Scientist: A tryptophan followed by three prolines marks one loop of this site on the clan AA aspartic protease from a Candidatus Bathyarchaeota archaeon.

The target sequence is: MAIRVRVRLRAIKGSSIGSEVETAALVNLGYEASAPDLVLPAKLAEGLGLWPPPREAVPAEGVAAGGQVVEVCYVTNCLEVELLTGDRTQGPIQANVAIAEREDEVLLSDFLSGVLRIAVEDPIEGLWRFRDEPLSRLRRSEAPRYWR

The starting minibinder, 67 residues long, is: GRFKIKVEDYDEDFQKDYRELVDLYEKDREKAKKFGEKLEEKYKKIIDKGSPAKKMLLKLIKMYLER

Co-folded model of the target and the binder:
Amino acid sequence: MAIRVRVRLRAIKGSSIGSEVETAALVNLGYEASAPDLVLPAKLAEGLGLWPPPREAVPAEGVAAGGQVVEVCYVTNCLEVELLTGDRTQGPIQANVAIAEREDEVLLSDFLSGVLRIAVEDPIEGLWRFRDEPLSRLRRSEAPRYWR
Amino acid sequence: GRFKIKVEDYDEDFQKDYRELVDLYEKDREKAKKFGEKLEEKYKKIIDKGSPAKKMLLKLIKMYLER
Repeated sequence: MAIRVRVRLRAIKGSSIGSEVETAALVNLGYEASAPDLVLPAKLAEGLGLWPPPREAVPAEGVAAGGQVVEVCYVTNCLEVELLTGDRTQGPIQANVAIAEREDEVLLSDFLSGVLRIAVEDPIEGLWRFRDEPLSRLRRSEAPRYWR
Repeated sequence: GRFKIKVEDYDEDFQKDYRELVDLYEKDREKAKKFGEKLEEKYKKIIDKGSPAKKMLLKLIKMYLER
């Protein structure tokens, strides 16, 4: 089990500026970044007008556990991200995107999760909360969403 | 899980070339295809021993040739 949250993604660069998608995103603890980064499946990026990538794109690589290396395309400040719940919306936050052909989920970096005020409480039970809410206000993980 | 993005120090030539390719594609697809073919040949010579980031360079160019 893991923590997934519902997000709204809005393109602010690319061929379809203003387009939006709502999706579950994985709170990927251990995805270290110095900025509000996320991994975006290329399949989802197509729907947002970010695949093929905009003119600002930079080739890059993702380094996973065990030194596995994945080809990605990095684009700064190309999405707005809002965390959605039934009673609260957090954001929007401007985010940088690593577009990956081999990923099928949106993956939130620790930095972006922190700015969205996500605190993971029980990953086995799928429980999380907003950091500024009391421990009595726990929320449940979303079901996964895969983009294939 | 453990994950990070590495953006290698990148040749300023690619940044200029990619911007030019994308911009040209919006104006004149025939010229964009000819330019893209030149870029593919240019970067193919560099990429054969390159990192995954350099392999992505070639893929970006090819996406515009196939459109």

How do they meet?

Colleague: Every structure and binding effect here is a computed estimate, presumably reasonable but never measured. The binder's first strand pairs with the target backbone around Glu61 and Val63. Its first helix meets target Arg55, and its third helix covers target Trp51, Pro59 and Glu71.

Scientist: Consider tyrosine in place of Glu8 and leucine in place of Tyr18 in the binder. Do they raise, lower or preserve binding?

Colleague: They lower it, in the prediction. Loop residue Tyr8 packs against target Glu61, removing a like-charge pairing. But in the first helix, Tyr18 hydrogen-bonds to the target's Pro53 backbone and rests on Arg55, whereas leucine only grazes target Ala57. That loss may outweigh the gain.

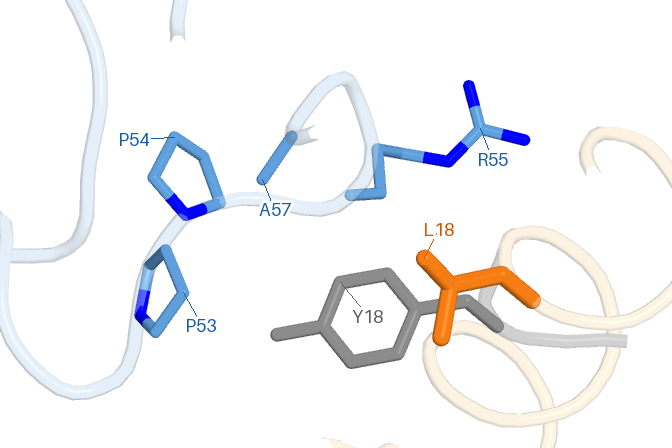
Leucine (orange) in place of Tyr18 (gray), near target Pro53, Arg55 and Ala57 (blue). In every panel, a dashed line is a polar contact in that particular model; some don't hold up in repeat predictions, and the text doesn't count them.

Scientist: With glutamate in place of Ile5 and tyrosine in place of Lys59, how well does it bind?

Colleague: Probably less well than the start, by prediction. Strand residue Ile5 touches target Ala98; glutamate hydrogen-bonds to target Tyr31 but sits near acidic Asp37. In the third helix, Tyr59 contacts target Trp51 and Glu101 but gives up lysine's salt bridges to Glu71 and Glu101. Binder Gly1 and Phe3 also lose backbone bonds.

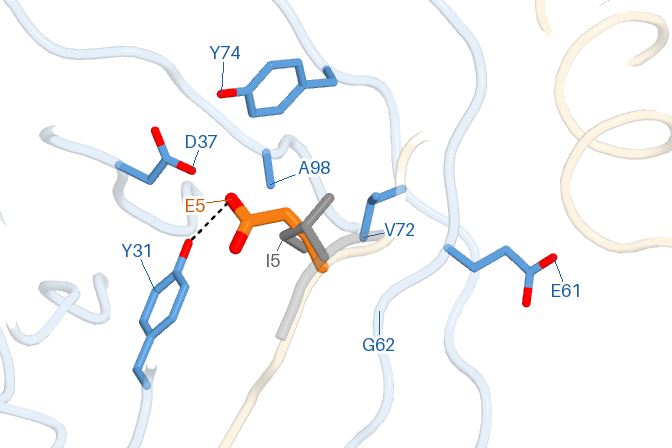
Glutamate in place of Ile5, with target Tyr31, Asp37, Tyr74 and Ala98.

Scientist: Tell me whether lysine in place of Arg2 and alanine in place of the binder's Pro52 leave it binding the target better or worse than the start.

Colleague: Better, as modelled, so this becomes the working design. Lys2 keeps arginine's backbone bond and packing with target Ala65. Ala52, in the third helix, still touches target Glu61 and Glu71 but leaves Val69. These contacts don't explain the gain.

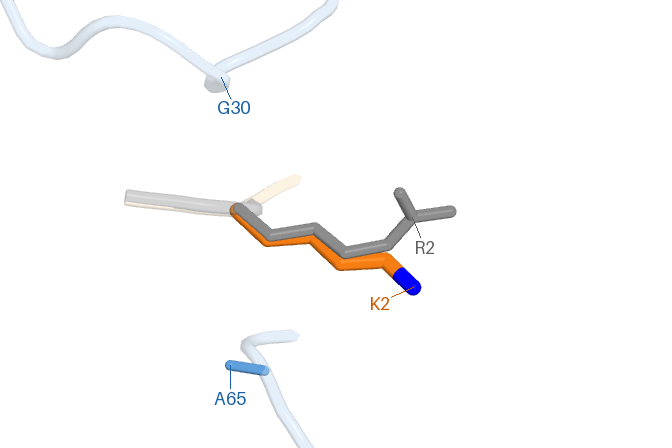
Lysine in place of Arg2, beside target Gly30 and Ala65.

Scientist: Consider glutamine in place of Phe14, phenylalanine in place of Leu57 and leucine in place of Met63. What happens to binding?

Colleague: Predicted binding rises, and all three mutations carry forward. Position 14, in the first helix, lets go of target Pro59, but Phe57 in the third keeps that contact, and binder Tyr10 and Leu60 pick it up. Leu63 holds target Trp51 and Pro52 while releasing Pro53. Repacking around these nonpolar rings may help, though no single mutation can take the credit.

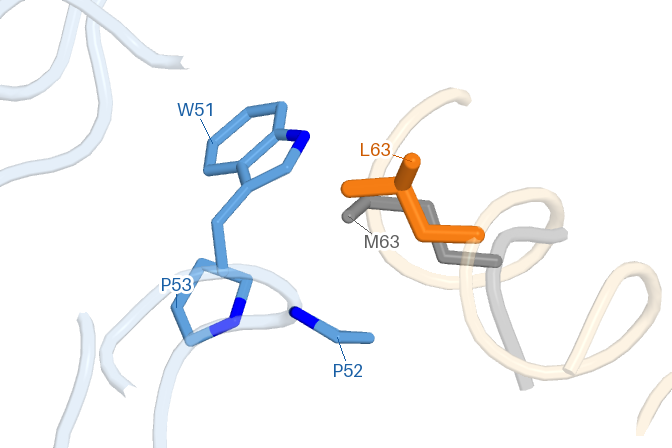
Leucine in place of Met63, with target Trp51, Pro52 and Pro53.

Scientist: After alanine in place of Ile5 and leucine in place of Glu8, how well does it bind?

Colleague: About as well as before, the prediction suggests, so the working design stays. Alanine loses target Ala98 and only brushes Glu61 and Gly62. Leu8 sheds the charge near target Glu61, packs along Pro59 to Glu61 and forms a backbone bond with Pro59. The losses and gains may cancel.

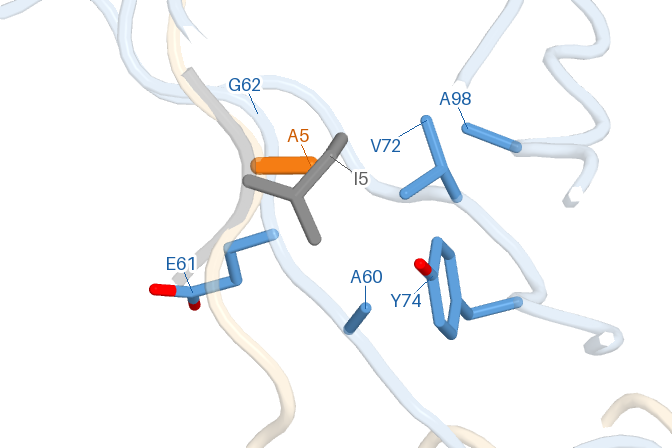
Alanine in place of Ile5, near target Glu61, Gly62 and Ala98.

Scientist: Is binding better or worse with isoleucine in place of both Lys2 and Met56?

Colleague: Far worse, as computed. Ile2 leaves target Ala65 for Tyr31, Val39 and Leu107, and binder Gly1 loses its backbone bonds, suggesting that the greasy side chain pulls the tip out of position. In the third helix, the shorter, branched Ile56 keeps target Pro59 and Glu71 but misses Trp51 and Val72.

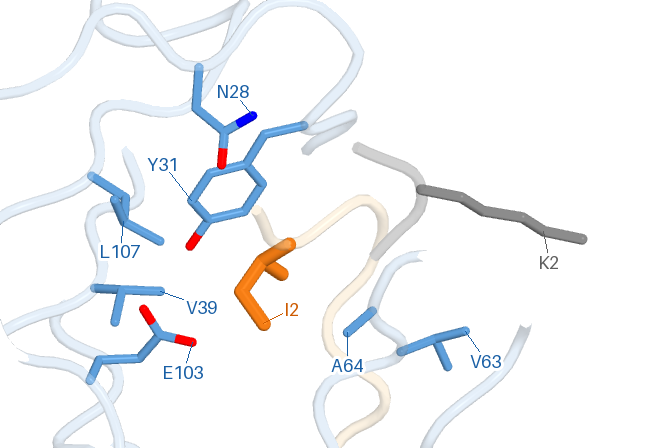
Isoleucine in place of Lys2, with the old binder laid onto the new pose, near target Tyr31, Val39 and Leu107.

Scientist: Take methionine in place of Arg19, phenylalanine in place of Leu63 and isoleucine in place of Tyr64. Does binding rise, fall or hold?

Colleague: It is predicted to fall sharply. Met19 stays against target Arg55 without the like charge, and Phe63 keeps leucine's partners. Ile64, however, loses tyrosine's packing on target Pro52 and its hydrogen bond to the Pro53 backbone. Binder Arg67 leaves that loop too, so the third helix's end may be less anchored.

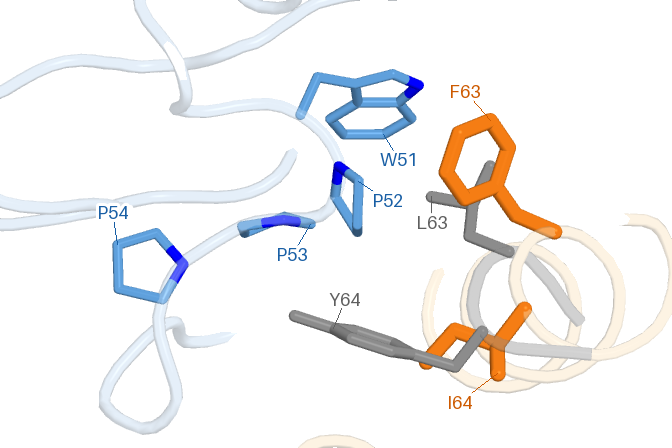
Phenylalanine in place of Leu63 and isoleucine in place of Tyr64, beside target Trp51 through Pro54.

Scientist: How does a candidate with leucine in place of Lys2 and tryptophan in place of Val7 bind?

Colleague: Much less well, going by the prediction. Loop residue Val7 hardly reaches target Val58 and Ala60, while tryptophan packs against both and Tyr74. Leu2 keeps target Ala65 and adds Gly30. Yet binder Gly1 and Phe3 lose backbone bonds, which the extra packing apparently cannot replace.

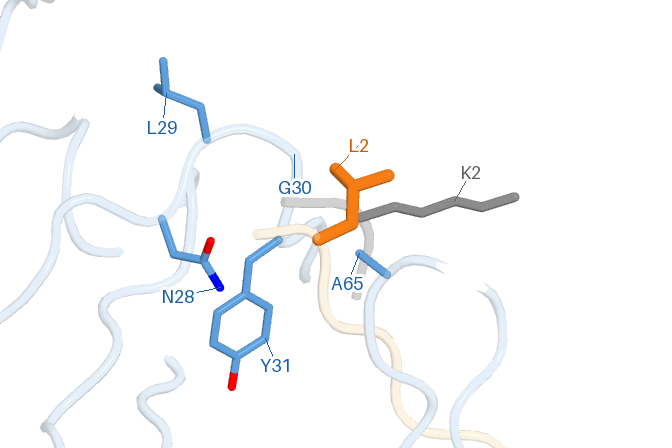
Leucine in place of Lys2, with target Leu29, Gly30, Tyr31 and Ala65.

Scientist: Tell me whether threonine in place of Lys6, tryptophan in place of Asp23 and tyrosine in place of Leu60 leave the binder holding the target better or worse than the working design.

Colleague: Worse, as modelled. Thr6 preserves the strand's backbone bond to target Glu61. Trp23 forfeits the first helix's salt bridge to target Arg55 and finds no steady partner. Tyr60 keeps target Pro53 and Cys73 but loses Pro59. Either loss could matter.

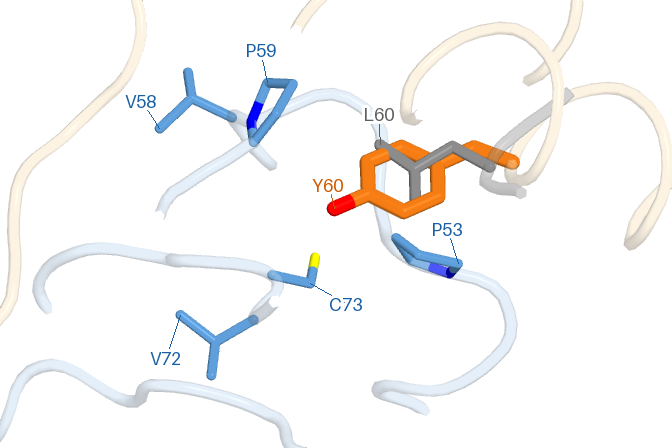
Tyrosine in place of Leu60, near target Pro53, Pro59 and Cys73.

Scientist: Consider asparagine in place of Phe3 and glutamate in place of Ile5. What do they do to binding?

Colleague: They are expected to lower it. Phe3 nestles among target Tyr31, Val39, Gly62 and Ala64, with backbone bonds to Gly30 and Glu32. Small, polar asparagine keeps only Tyr31 and adds a hydrogen bond to target Asn28. Glu5 again approaches target Asp37, where repulsion may add to the cost.

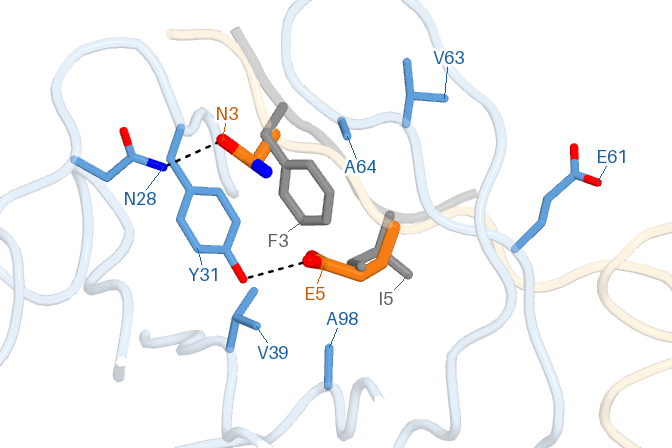
Asparagine in place of Phe3 and glutamate in place of Ile5, with target Asn28, Tyr31, Val39 and Ala98.

Scientist: After valine in place of Ile5 and arginine in place of Ala52, how well does it bind?

Colleague: The prediction is less well than before. Val5 trades target Ala98 for Tyr74. Arg52 gains a salt bridge to target Glu61 and touches Val69 but leaves Glu71. Binder Ala53 and Phe57 also lose packing, so the bulkier residue may unsettle the helix.

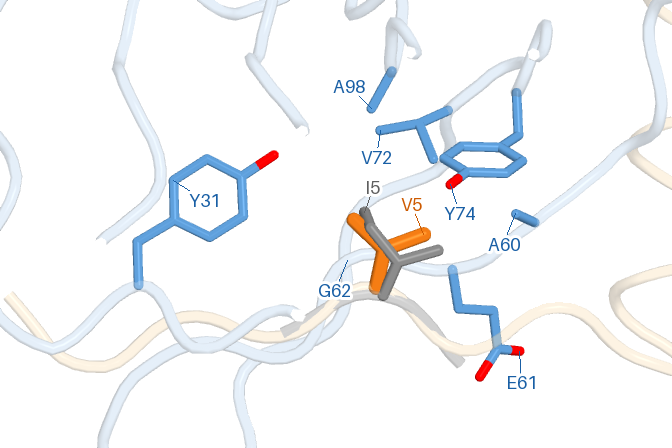
Valine in place of Ile5, near target Tyr74 and Ala98.

Scientist: Better or worse with tyrosine in place of Lys6, lysine in place of Arg19 and aspartate in place of Met56?

Colleague: Computed binding is far worse. Tyr6 adds contact with target Val63, and Lys19 stays on target Arg55. Asp56 loses methionine's packing with target Trp51, Pro59 and Val72 and brings a negative charge near Glu61 and Glu71, plausibly the main penalty.

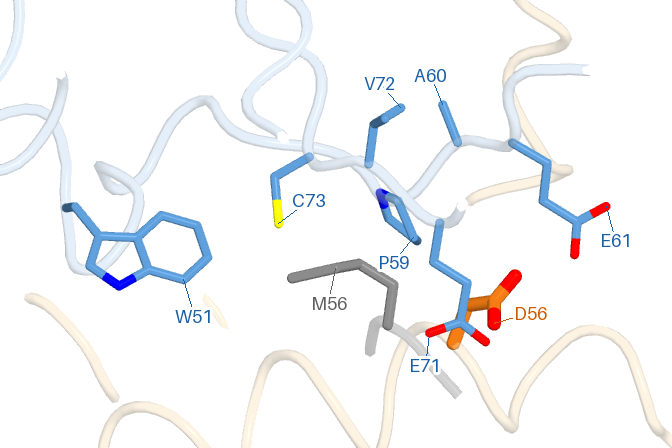
Aspartate in place of Met56, among target Trp51, Pro59, Glu61 and Glu71.

Scientist: Consider aspartate in place of Lys4, tryptophan in place of Leu63 and phenylalanine in place of Arg67. Is binding raised, lowered or preserved?

Colleague: Lowered greatly, in the prediction. Asp4 keeps its backbone bond to target Val63, but binder Phe3 loses its bond to target Glu32, an acid that may disfavor another nearby. Trp63 loses target Trp51 despite its size. At the binder's end, Phe67 gives up both target Pro52 and a salt bridge to Glu46.

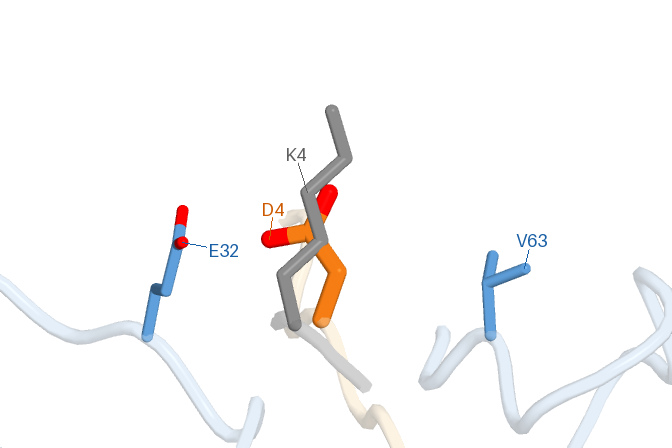
Aspartate in place of Lys4, with target Glu32 and Val63.

Scientist: With isoleucine in place of Val7 and glutamine in place of Arg67, how well does it bind?

Colleague: Probably better, as modelled, and this becomes the working design. Slightly larger than valine, Ile7 packs against target Tyr74, while binder Lys4 gains packing with target Val63. Gln67 keeps target Pro52 without the Glu46 salt bridge. The added nonpolar contact may explain the gain.

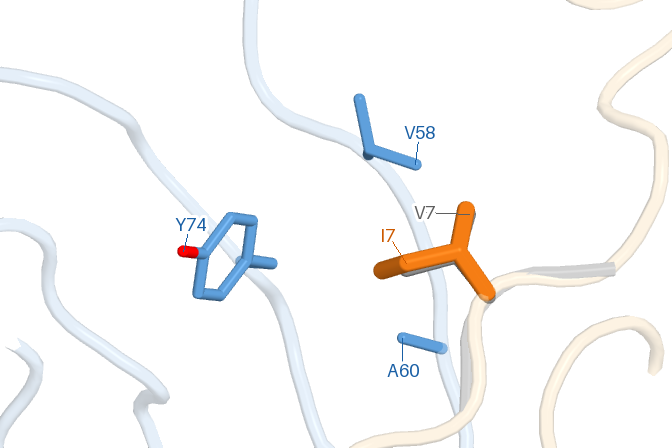
Isoleucine in place of Val7, near target Val58, Ala60 and Tyr74.

Scientist: Tell me whether arginine in place of Gly1, leucine in place of Tyr10 and serine in place of Ala53 improve or worsen binding.

Colleague: They worsen predicted binding considerably. Arg1 keeps glycine's backbone bonds and adds a salt bridge to target Glu103. Loop residue Leu10 retains target Val58 and Pro59, and Ser53 touches target Pro59 as well as Ala60. Binder Lys4 and Leu60 lose some packing, but the contacts hardly explain so large a drop.

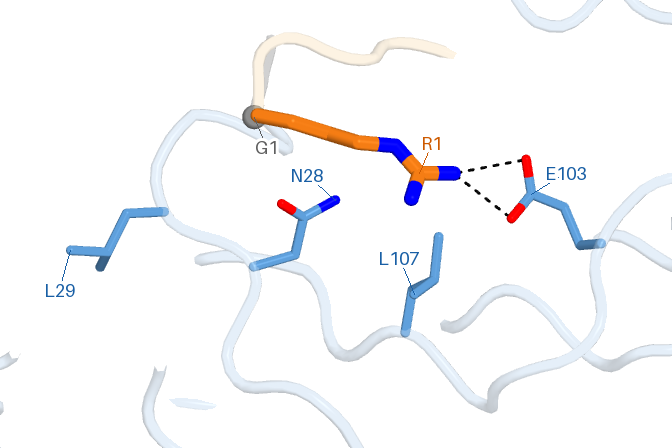
Arginine in place of Gly1, with target Asn28, Leu29 and Glu103.

Scientist: Take methionine in place of both Lys54 and Leu63, with arginine in place of Gln67. Does binding rise, fall or hold?

Colleague: It falls, as computed. Position 54, in the third helix, has no steady target partner either way, and Met63 and Arg67 keep their predecessors' contacts. Binder Leu60 shifts from target Pro59 to Trp51, and binder Lys4 stops packing against target Val63. The cause remains unclear.

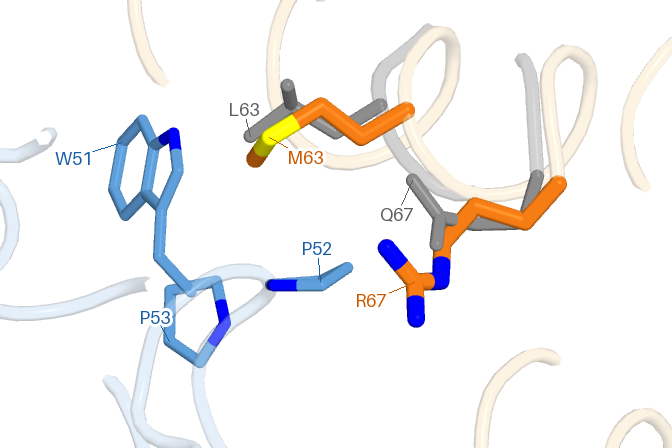
Methionine in place of Leu63 and arginine in place of Gln67, beside target Trp51, Pro52 and Pro53.

Scientist: After glutamate in place of Lys4 and isoleucine in place of Phe57, how well does it bind?

Colleague: Much less well, the prediction indicates. Glu4 keeps the backbone bond to target Val63 but loses the packing, and again places an acid near target Glu32. Ile57 still touches target Pro59, though binder Leu60 slips off it. Both charge and repacking may contribute.

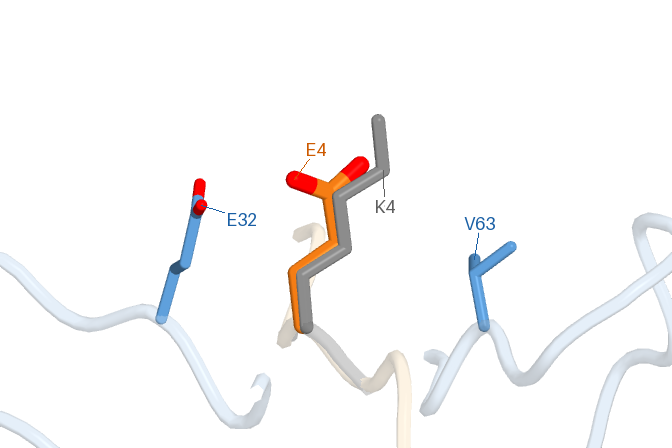
Glutamate in place of Lys4, with target Glu32 and Val63.

Scientist: Which candidate comes out best overall?

Colleague: The one carrying Lys2, Ile7, Gln14, Ala52, Phe57, Leu63 and Gln67. It is predicted to bind far better than the start, with a confidently modelled interface.

Its sequence is: GKFKIKIEDYDEDQQKDYRELVDLYEKDREKAKKFGEKLEEKYKKIIDKGSAAKKMFLKLIKLYLEQ

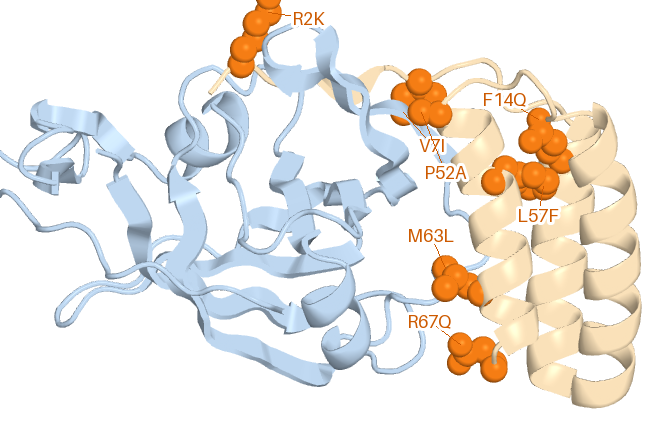
The final complex, with the target pale blue, the binder pale orange and side chains that differ from the start as orange spheres.

Scientist: So what does this target want from a binder?

Colleague: The mutations come in groups, so individual preferences are inferences. The predictions favor a strand with intact backbone pairing, built on Gly1, Lys2, aromatic Phe3 and Lys4, followed by Ile7 against target Tyr74. In the first helix, they favor Tyr18 bonding to the target's Pro53 backbone and acidic Asp23 facing target Arg55. In the third, nonpolar Met56, Phe57, Leu60 and Leu63 cover the target's tryptophan and prolines, Tyr64 adds a hydrogen bond, and positive Lys59 meets target Glu71 and Glu101.

They disfavor acids at binder positions 4, 5 and 56, greasy residues at position 2, and aromatic rings at 60 and 63. Extra contacts tend not to pay when they cost the strand its backbone bonds.